The starting design was an 81-residue minibinder that laid two helices across a patch of loops and helices on its target, subunit B of the F420-non-reducing hydrogenase MvhADGHdrABC from Candidatus Methanofastidiosa.

Target sequence: MKRRIICNEDFCIGCRLCEVHCNVKHSKSRDIILAYKYEKEKEPSRMTFEQKEQVCGSIVCMNCKDPLCIKACSMGAIKIEDGTVIIDTDRCVGCWMCVMVCPFGAIKRGDKKAFKCDHCHDEEVPICVLNCPNKALMYEAD

Starting design: NPDKEEALNRLSEMINMLDENVRRSNRMIRRLKRKKSKVGSSGSKKGRRLKYKIRVHKRAKRQHKELKKEFEEAYEEVEAQ

Folding the sequences together gives this model.
């Protein structure tokens, strides 16, 4: 079962709120107002927004059937949990081999750790989809 | 107070981003309205599709404005401390 986030370019205006909410979801407060009032540092967004001319899109983890990132991680920090490829940041030592081997560029470098989209597996709908004002992002669970 | 100033800066950056997003929505709505005015029948498939797109962008613009207002209130709260 593959979870997929789809971007409909007809409705995307490049507002980047998807990156903001993704970052906030993985922050301490998990609240967009509190995060900007009180949190000085934020982890990188687990998705990458790109724009070329008039076309906008997002790069997220593809939940590969045979994930190269798992094979590359010597610390055993990357696992499949409930059909989702997850990085255990407590075990991650920041070697960034997973960043280098991901064919989609979906894994982000942070301060001494690697970060990737976990498809918000603890939510019914990914937070970026839920908080896209233009409804350009759509979620397909199968 | 450097912690206060840093918080005001972070909040201001979001307010500015949301303002730009409202401007982007306005530009898109204007473009779509021009396209719709060139359609001969308001009930055509193309006319209905353009009308729907305009409604989506207007809704998104309202959401950006509402979020901006929340950040402005937060900014005022921090500023008053």
């Amino acid at each position: 079962m593959k979870r997929r986030i789809i971007c409909n370019e007809d409705f995307c205006i490049g507002c980047r709120l998807c990156e903001v909410h993704c970052n906030v979801k993985h922050s301490k407060s998990r609240d967009i107002i509190l995060a900007y009032k009180y949190e000085k540092e934020k982890e990188p967004s687990r998705m990458t927004f790109e724009q070329k001319e008039q076309v906008c899109g997002s790069i997220v983890c593809m939940n590969c059937k045979d994930p190269l990132c798992i094979k590359a991680c010597s610390m055993g920090a990357i696992k499949i949990e409930d059909g989702t490829v997850i990085i255990d940041t407590d075990r991650c030592v920041g070697c960034w081999m997973c960043v280098m081997v991901c064919p989609f560029g979906a894994i982000k470098r942070g301060d001494k750790k690697a970060f990737k989209c976990d498809h918000c597996h603890d939510e019914e709908v990914p937070i970026c989809v839920l908080n896209c004002p233009n409804k350009a992002l759509m979620y397909e669970a199968d | 107070n450097p912690d206060k100033e840093e918080a005001l800066n972070r909040l201001s950056e979001m307010i500015n981003m949301l303002d730009e997003n409202v401007r982007r929505s306005n530009r898109m709505i204007r473009r779509l309205k021009r396209k719709k005015s060139k359609v001969g029948s308001s009930g055509s498939k193309k006319g209905r599709r353009l009308k729907y797109k305009i409604r989506v962008h207007k809704r998104a613009k309202r959401q950006h404005k509402e979020l901006k207002k929340e950040f402005e209130e937060a900014y005022e709260e921090v500023e008053a401390q």

On the binder's first helix, Arg10, Asn21 and Arg24 hydrogen-bonded to the target backbone, while Leu11, Met14 and Met17 supplied nonpolar contacts. The second helix ran from target Asp10 and Phe11, past the target's Pro133 to Lys135 loop, to target Tyr36 and Lys37. All structures and binding effects here were computed, and none was tested experimentally. Each variant was compared with the parent sequence, meaning the best design up to that point.

With Asn21Ala, the binder's predicted affinity for the target fell sharply. Asn21, on the first helix, had rested against target Cys15 and hydrogen-bonded to its backbone. The alanine variant could not be placed reliably on the target, plausibly because a methyl group cannot satisfy an exposed loop backbone as an amide can.

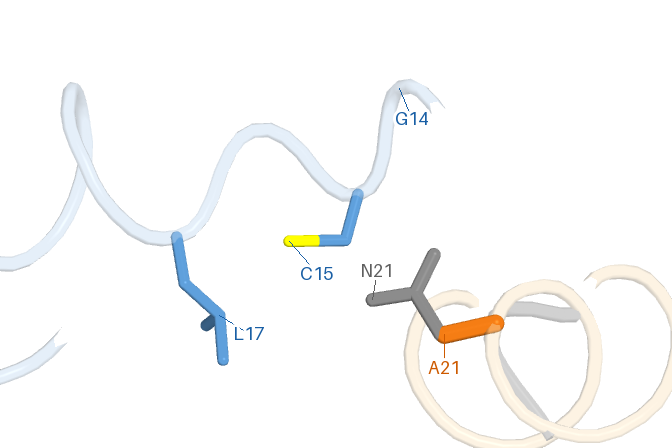
Asn21Ala overlaid on the parent pose near target Gly14, Cys15 and Leu17, with the old side chain gray, the new one orange and target residues blue. Throughout, dashed lines are the polar contacts of just the one model drawn; only those that persist from model to model count as bonds in the text.

Arg10Lys + Arg59Met left the design a much weaker predicted binder, with no dependable binding position. Arg10 had hydrogen-bonded to the backbone of target Tyr36, Lys37 and Glu39, and Arg59 on the second helix had sat near the like-charged target Lys135. Any relief of that repulsion by methionine was apparently outweighed.

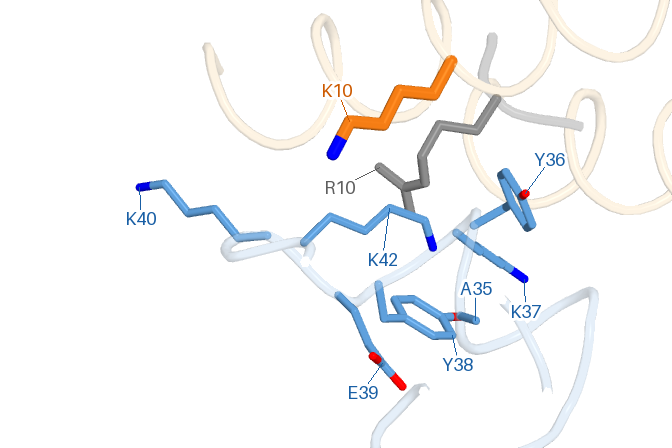
Arg10Lys, from the double mutation, beside target Ala35 through Lys40 and Lys42.

When Arg10Lys was made alone, modeled binding went down steeply and the pose was again uncertain. This mutation was therefore damaging by itself, although it kept the positive charge. The site probably depended on arginine's longer reach and flat guanidinium group, which can donate hydrogen bonds to several backbone carbonyls at once.

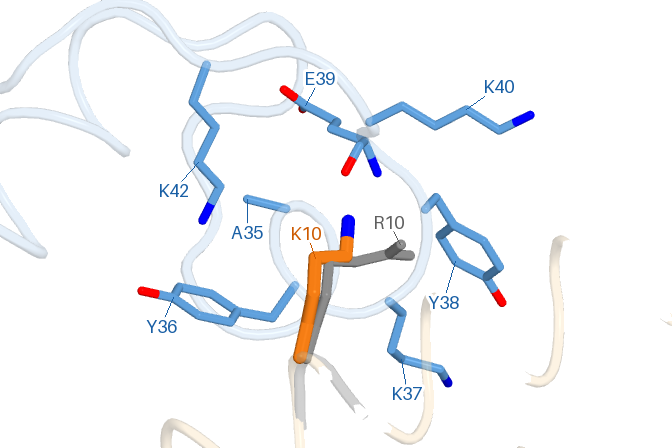
Arg10Lys alone, with target residues including Tyr36, Lys37 and Glu39.

With Glu6Leu + Ala60Asn applied, binding was predicted to be roughly maintained. Leu6 leaned on target Lys40, which the glutamate had only grazed. Asn60 kept alanine's contacts with target Pro133 and Asn134 and added hydrogen bonds to the backbone of the former and to the latter. The binder shifted, and its Arg10 also reached the backbone of target Ala35. The extra contacts brought no clear gain, and neither mutation was kept.

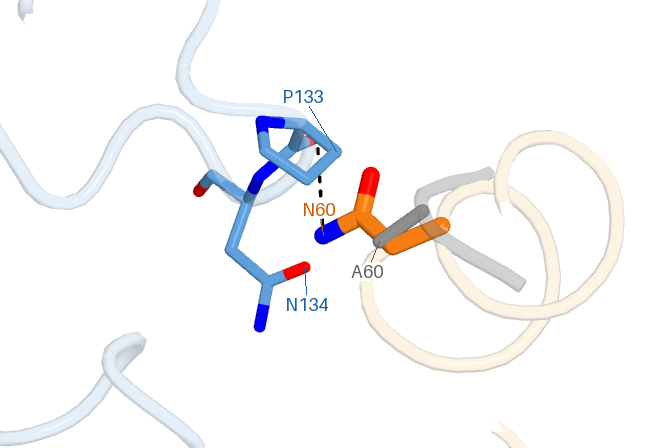
Ala60Asn next to target Pro133 and Asn134.

The bottom line on Ala7Gly + Leu18Phe was far poorer predicted binding. Both first-helix residues had been at the fringe of the interface, Ala7 near target Tyr36 and Lys37, and Leu18 near target Leu17. The variant had no trustworthy pose. Glycine may have loosened the helix, or phenylalanine may have crowded its neighbors, but the effects were not separated.

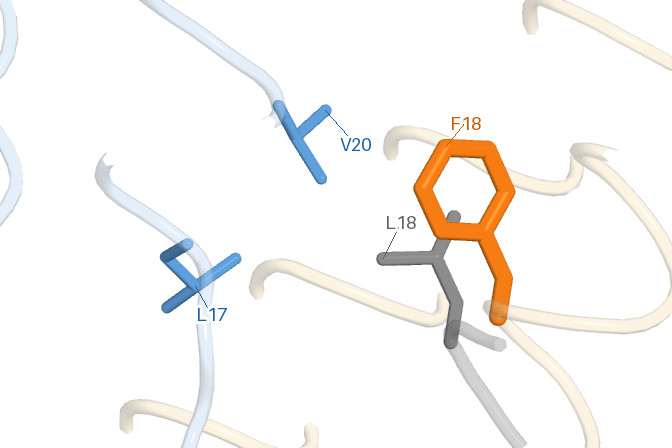
Leu18Phe near target Leu17 and Val20.

In terms of modeled binding, Gln63His made the binder inferior to the parent sequence. Gln63, on the second helix, had lain against target Pro133, whereas histidine found no lasting partner. The binder moved, bringing its Arg49 onto target Ile6, its Tyr52 to the backbone of target Ser58 and its Lys53 near the like-charged target Arg4. The rigid ring may have fitted the proline site less well than a flexible chain.

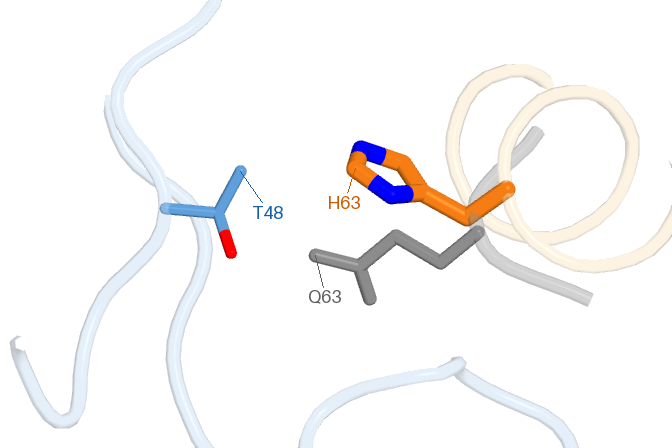
Gln63His near target Thr48, with the parent binder overlaid on the new pose.

With His57Tyr + Ala60Tyr, the computed affinity dropped. His57 had touched target Phe11 and hydrogen-bonded to target Asn134, and Ala60 had sat against target Pro133 and Asn134. No convincing arrangement emerged for the variant, perhaps because two tyrosines a helical turn apart were too bulky to lie against this loop.

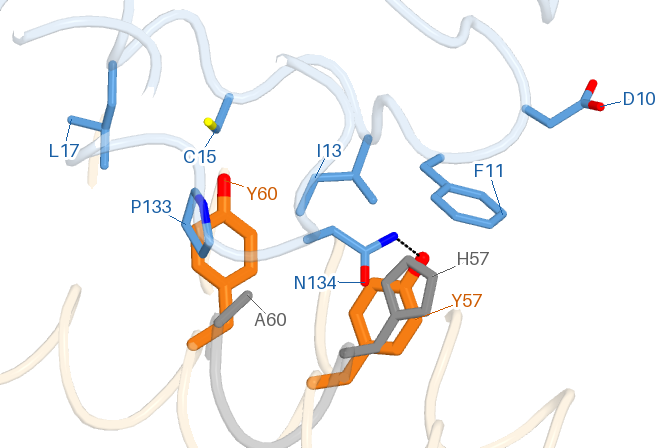
His57Tyr + Ala60Tyr among target residues including Phe11, Ile13, Pro133 and Asn134.

Leu11Pro left a far weaker binder in the prediction, with no settled place on the target. Leu11 had nestled against target Tyr36 and Lys37. Proline lacks both leucine's reach and the backbone NH that a helix needs, so it probably removed that packing and distorted the first helix right beside Arg10.

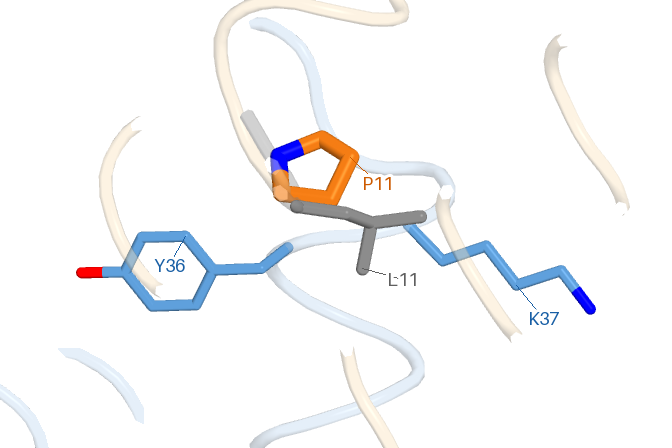
Leu11Pro opposite target Tyr36 and Lys37.

When Ala60Glu + Gln63Ile was introduced, predicted binding went up, and this variant became the parent sequence. In a shifted pose, Glu60 retained the contacts with target Pro133 and Asn134 and extended to target Ile13. Ile63 only brushed target Pro133, where glutamine had been in fuller contact. The longer side chain at 60, the nonpolar one at 63 or the reseating of the binder could each have contributed.

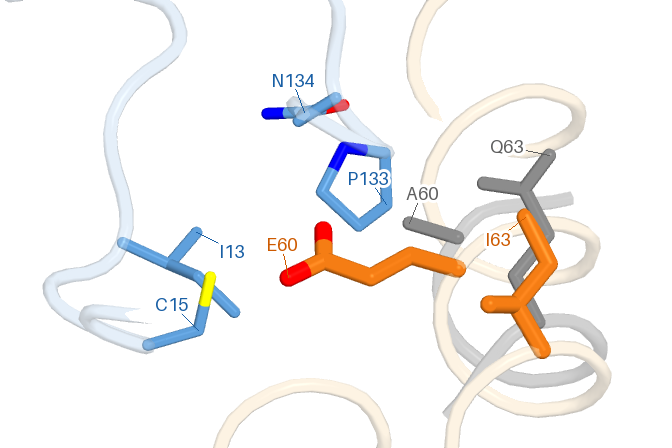
Ala60Glu + Gln63Ile with target Ile13, Cys15, Pro133 and Asn134.

With Val56Leu applied, modeled binding was enhanced, and the mutation was carried forward. Valine had reached only target Asn134, while leucine also met target Phe11 and Lys135. Along the second helix, His57 regained its hydrogen bond to target Asn134, Glu60 touched target Cys15, and Arg59 traded its closeness to target Lys135 for contact with target Pro133. Leucine's extra length probably let it bridge neighboring parts of the target surface, and it also suits a helix better than valine.

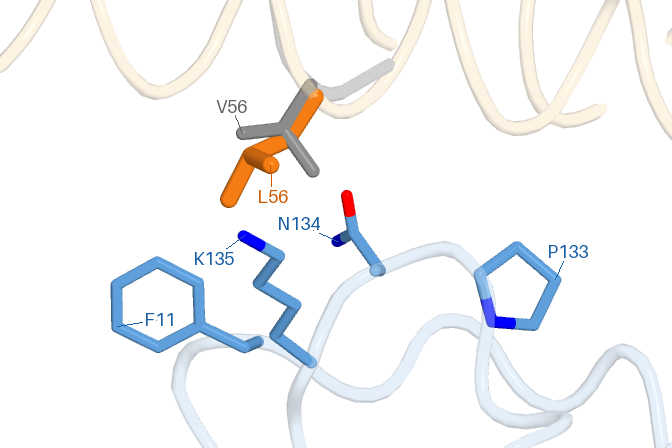
Val56Leu among target Phe11, Pro133, Asn134 and Lys135.

For Asp3Pro + Glu60Lys, the upshot was much poorer predicted binding and an unresolved pose. Asp3, near the binder's N-terminus, had skimmed target Lys40, and Glu60 had fitted against target Ile13, Cys15 and Pro133. Lysine may have brought too much positive charge near binder Arg59 and target Lys135, though the proline could also have been responsible.

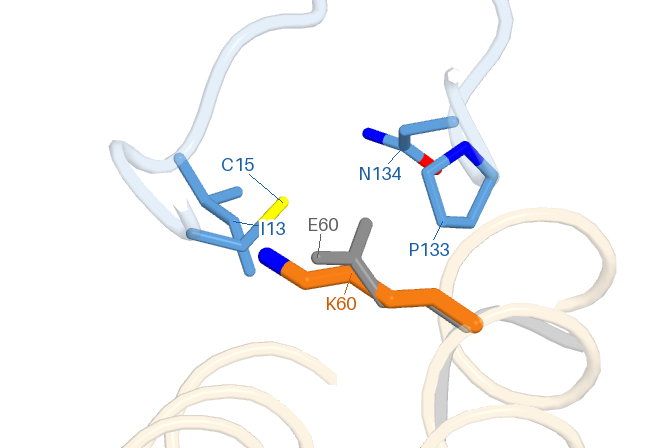
Glu60Lys overlaid on the parent pose, with target Ile13, Cys15, Pro133 and Asn134.

For predicted binding, Glu60Ala + Glu70Lys made the binder superior to the parent sequence, which it replaced. Restored to alanine, position 60 kept only its contact with target Pro133, and position 70 just grazed target Ile33 before and after. Binder Met17 gained contact with target Leu17, and binder Arg24 moved its hydrogen bond from the backbone of target Gly14 to that of Ile13. Binder Arg59 left target Pro133 and again approached target Lys135. Taking a carboxylate out of a largely nonpolar spot may have helped, but neither mutation was tested alone.

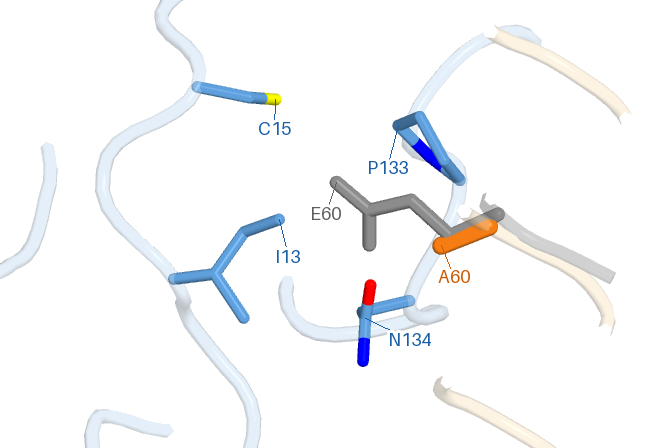
Glu60Ala facing target Ile13, Cys15, Pro133 and Asn134.

With Asn26Thr + Tyr52Arg, the expected affinity declined. Position 26 had no stable target contact in either form, while Arg52 lay more fully on target Phe11 than tyrosine had. Binder Arg24 gained a hydrogen bond to the backbone of target Gly14, and binder His57 touched target Ile13 but lost its hydrogen bond to target Asn134. That loss may have outweighed the gains.

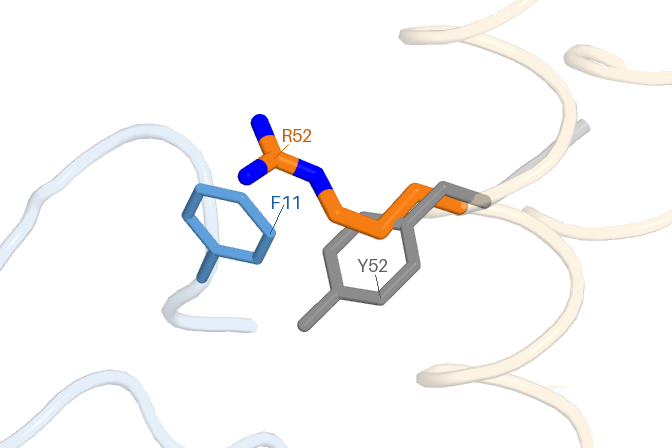
Tyr52Arg beside target Phe11.

Asn21Asp + Val78Ala left the design a much weaker binder as modeled. Asp21 still touched target Cys15 but no longer hydrogen-bonded to its backbone, and Ala78 scarcely reached target Lys37, which valine had covered. Binder Met17 and Ala74 also lost contact with target Leu17 and Lys37, respectively. Like alanine, aspartate has no side-chain NH to donate, which would explain both results at position 21, although the smaller residue at 78 may have shared the blame.

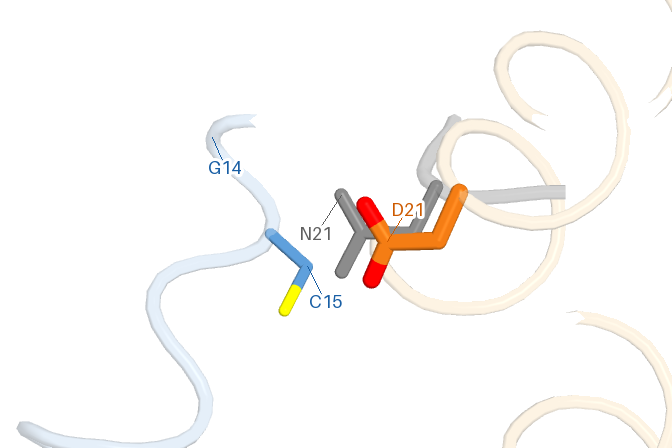
Asn21Asp next to target Gly14 and Cys15.

When Arg24Asn + His64Tyr was made, computed binding stayed about where it was, and the parent sequence was retained. Asn24 lacked arginine's hydrogen bond to the backbone of target Ile13. Tyr64 reached that same residue while keeping histidine's contacts with target Cys15, Leu17 and Pro133, and binder Lys70 settled onto target Ile33. A loss on one helix may have been offset by gains on the other.

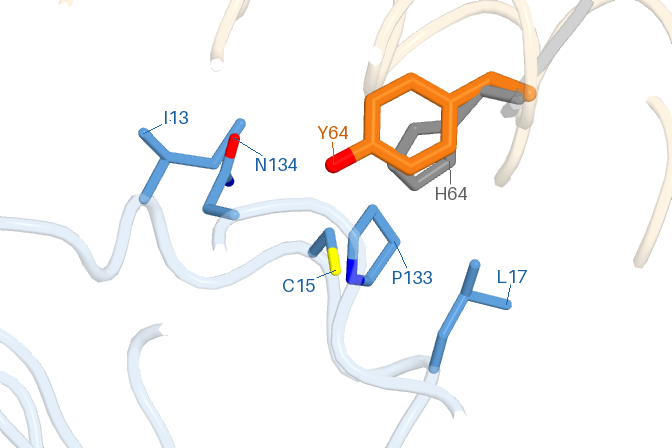
His64Tyr among target Ile13, Cys15, Leu17, Pro133 and Asn134.

With Leu11Ala + Lys53Asp applied, binding was predicted to be greatly reduced, and the binder could not be positioned with any certainty. Alanine removed most of the side chain that had met target Tyr36 and Lys37. Lys53 had lain on target Phe11 and formed a salt bridge with target Asp10, which aspartate would tend to repel. Both ends of the interface may thus have suffered.

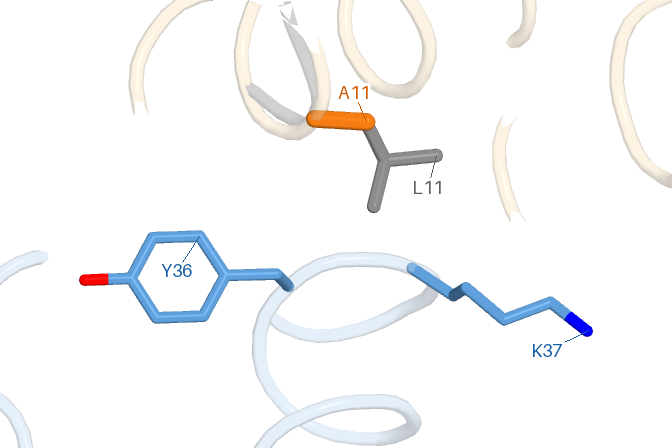
Leu11Ala overlaid on the parent pose beside target Tyr36 and Lys37.

The net result of Leu11Lys + Lys53Arg was far poorer modeled binding. Lys11 made no persistent contact in place of leucine's, and Arg53 stayed on target Phe11 without the salt bridge to target Asp10. Despite some new contacts elsewhere, binder Arg10 lost its hydrogen bond to the backbone of target Glu39, and binder His57 its bond to target Asn134. Together with the proline and alanine variants, this suggested a need for nonpolar bulk at position 11, though Arg53 may have added to the cost.

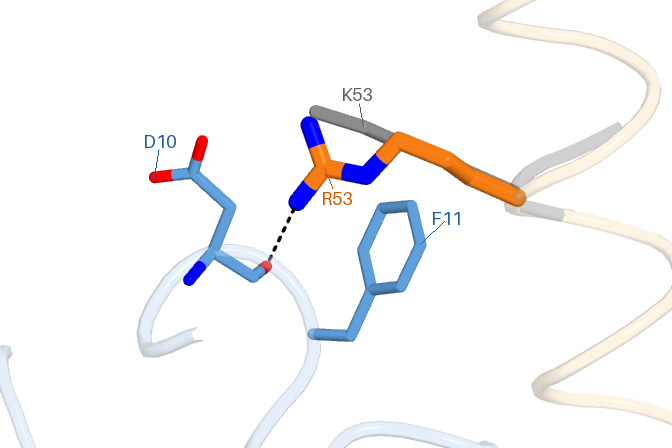
Lys53Arg near target Asp10 and Phe11.

In predicted binding, Glu77Trp put the binder on par with the parent sequence, and it was not adopted. Near the end of the second helix, tryptophan lay against target Lys37 in place of glutamate's salt bridge, while binder Leu11 lost contact with that lysine. Lysine offers both a charged tip and a hydrocarbon stem, and the two ways of engaging it seemed roughly interchangeable here.

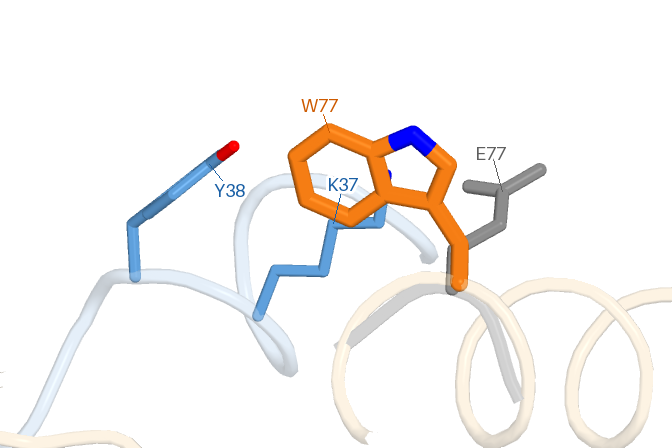
Glu77Trp beside target Lys37 and Tyr38.

The best design overall carried Val56Leu + Gln63Ile + Glu70Lys, with position 60 back at its original alanine. It was predicted to bind far better than the starting design, and its interface was modeled with confidence.

Final design: NPDKEEALNRLSEMINMLDENVRRSNRMIRRLKRKKSKVGSSGSKKGRRLKYKIRLHKRAKRIHKELKKKFEEAYEEVEAQ

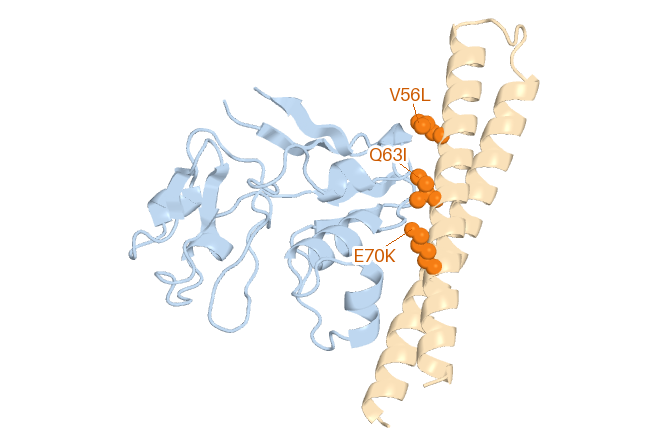
The final complex, with the target pale blue, the binder pale orange and the side chains of Val56Leu, Gln63Ile and Glu70Lys as orange spheres.

Taken together, the predictions favored a binder that paired hydrogen bonds to the target's exposed backbone with nonpolar packing alongside them. On the first helix, that meant arginine at 10 for the backbone around target Tyr36, asparagine at 21 for target Cys15, and leucine at 11 against target Tyr36 and Lys37. On the second helix, they favored leucine at 56 to span target Phe11 and Lys135, the only gain traced to a single mutation. Paired mutations gave less direct support for Lys53 opposite target Asp10, His57 at target Asn134, Ala60 and Ile63 by target Pro133, and Lys70 at the edge. Binder Met14, Met17, Leu67 and Phe71 covered the nonpolar surface of the target's helices but were never varied, while position 77, and positions 24 and 64 together, tolerated change. The predictions argued against proline in the first helix, small or charged residues at 11, histidine at 63 and paired tyrosines at 57 and 60. They also cautioned against seemingly conservative swaps that alter a hydrogen-bond donor, most clearly lysine for Arg10.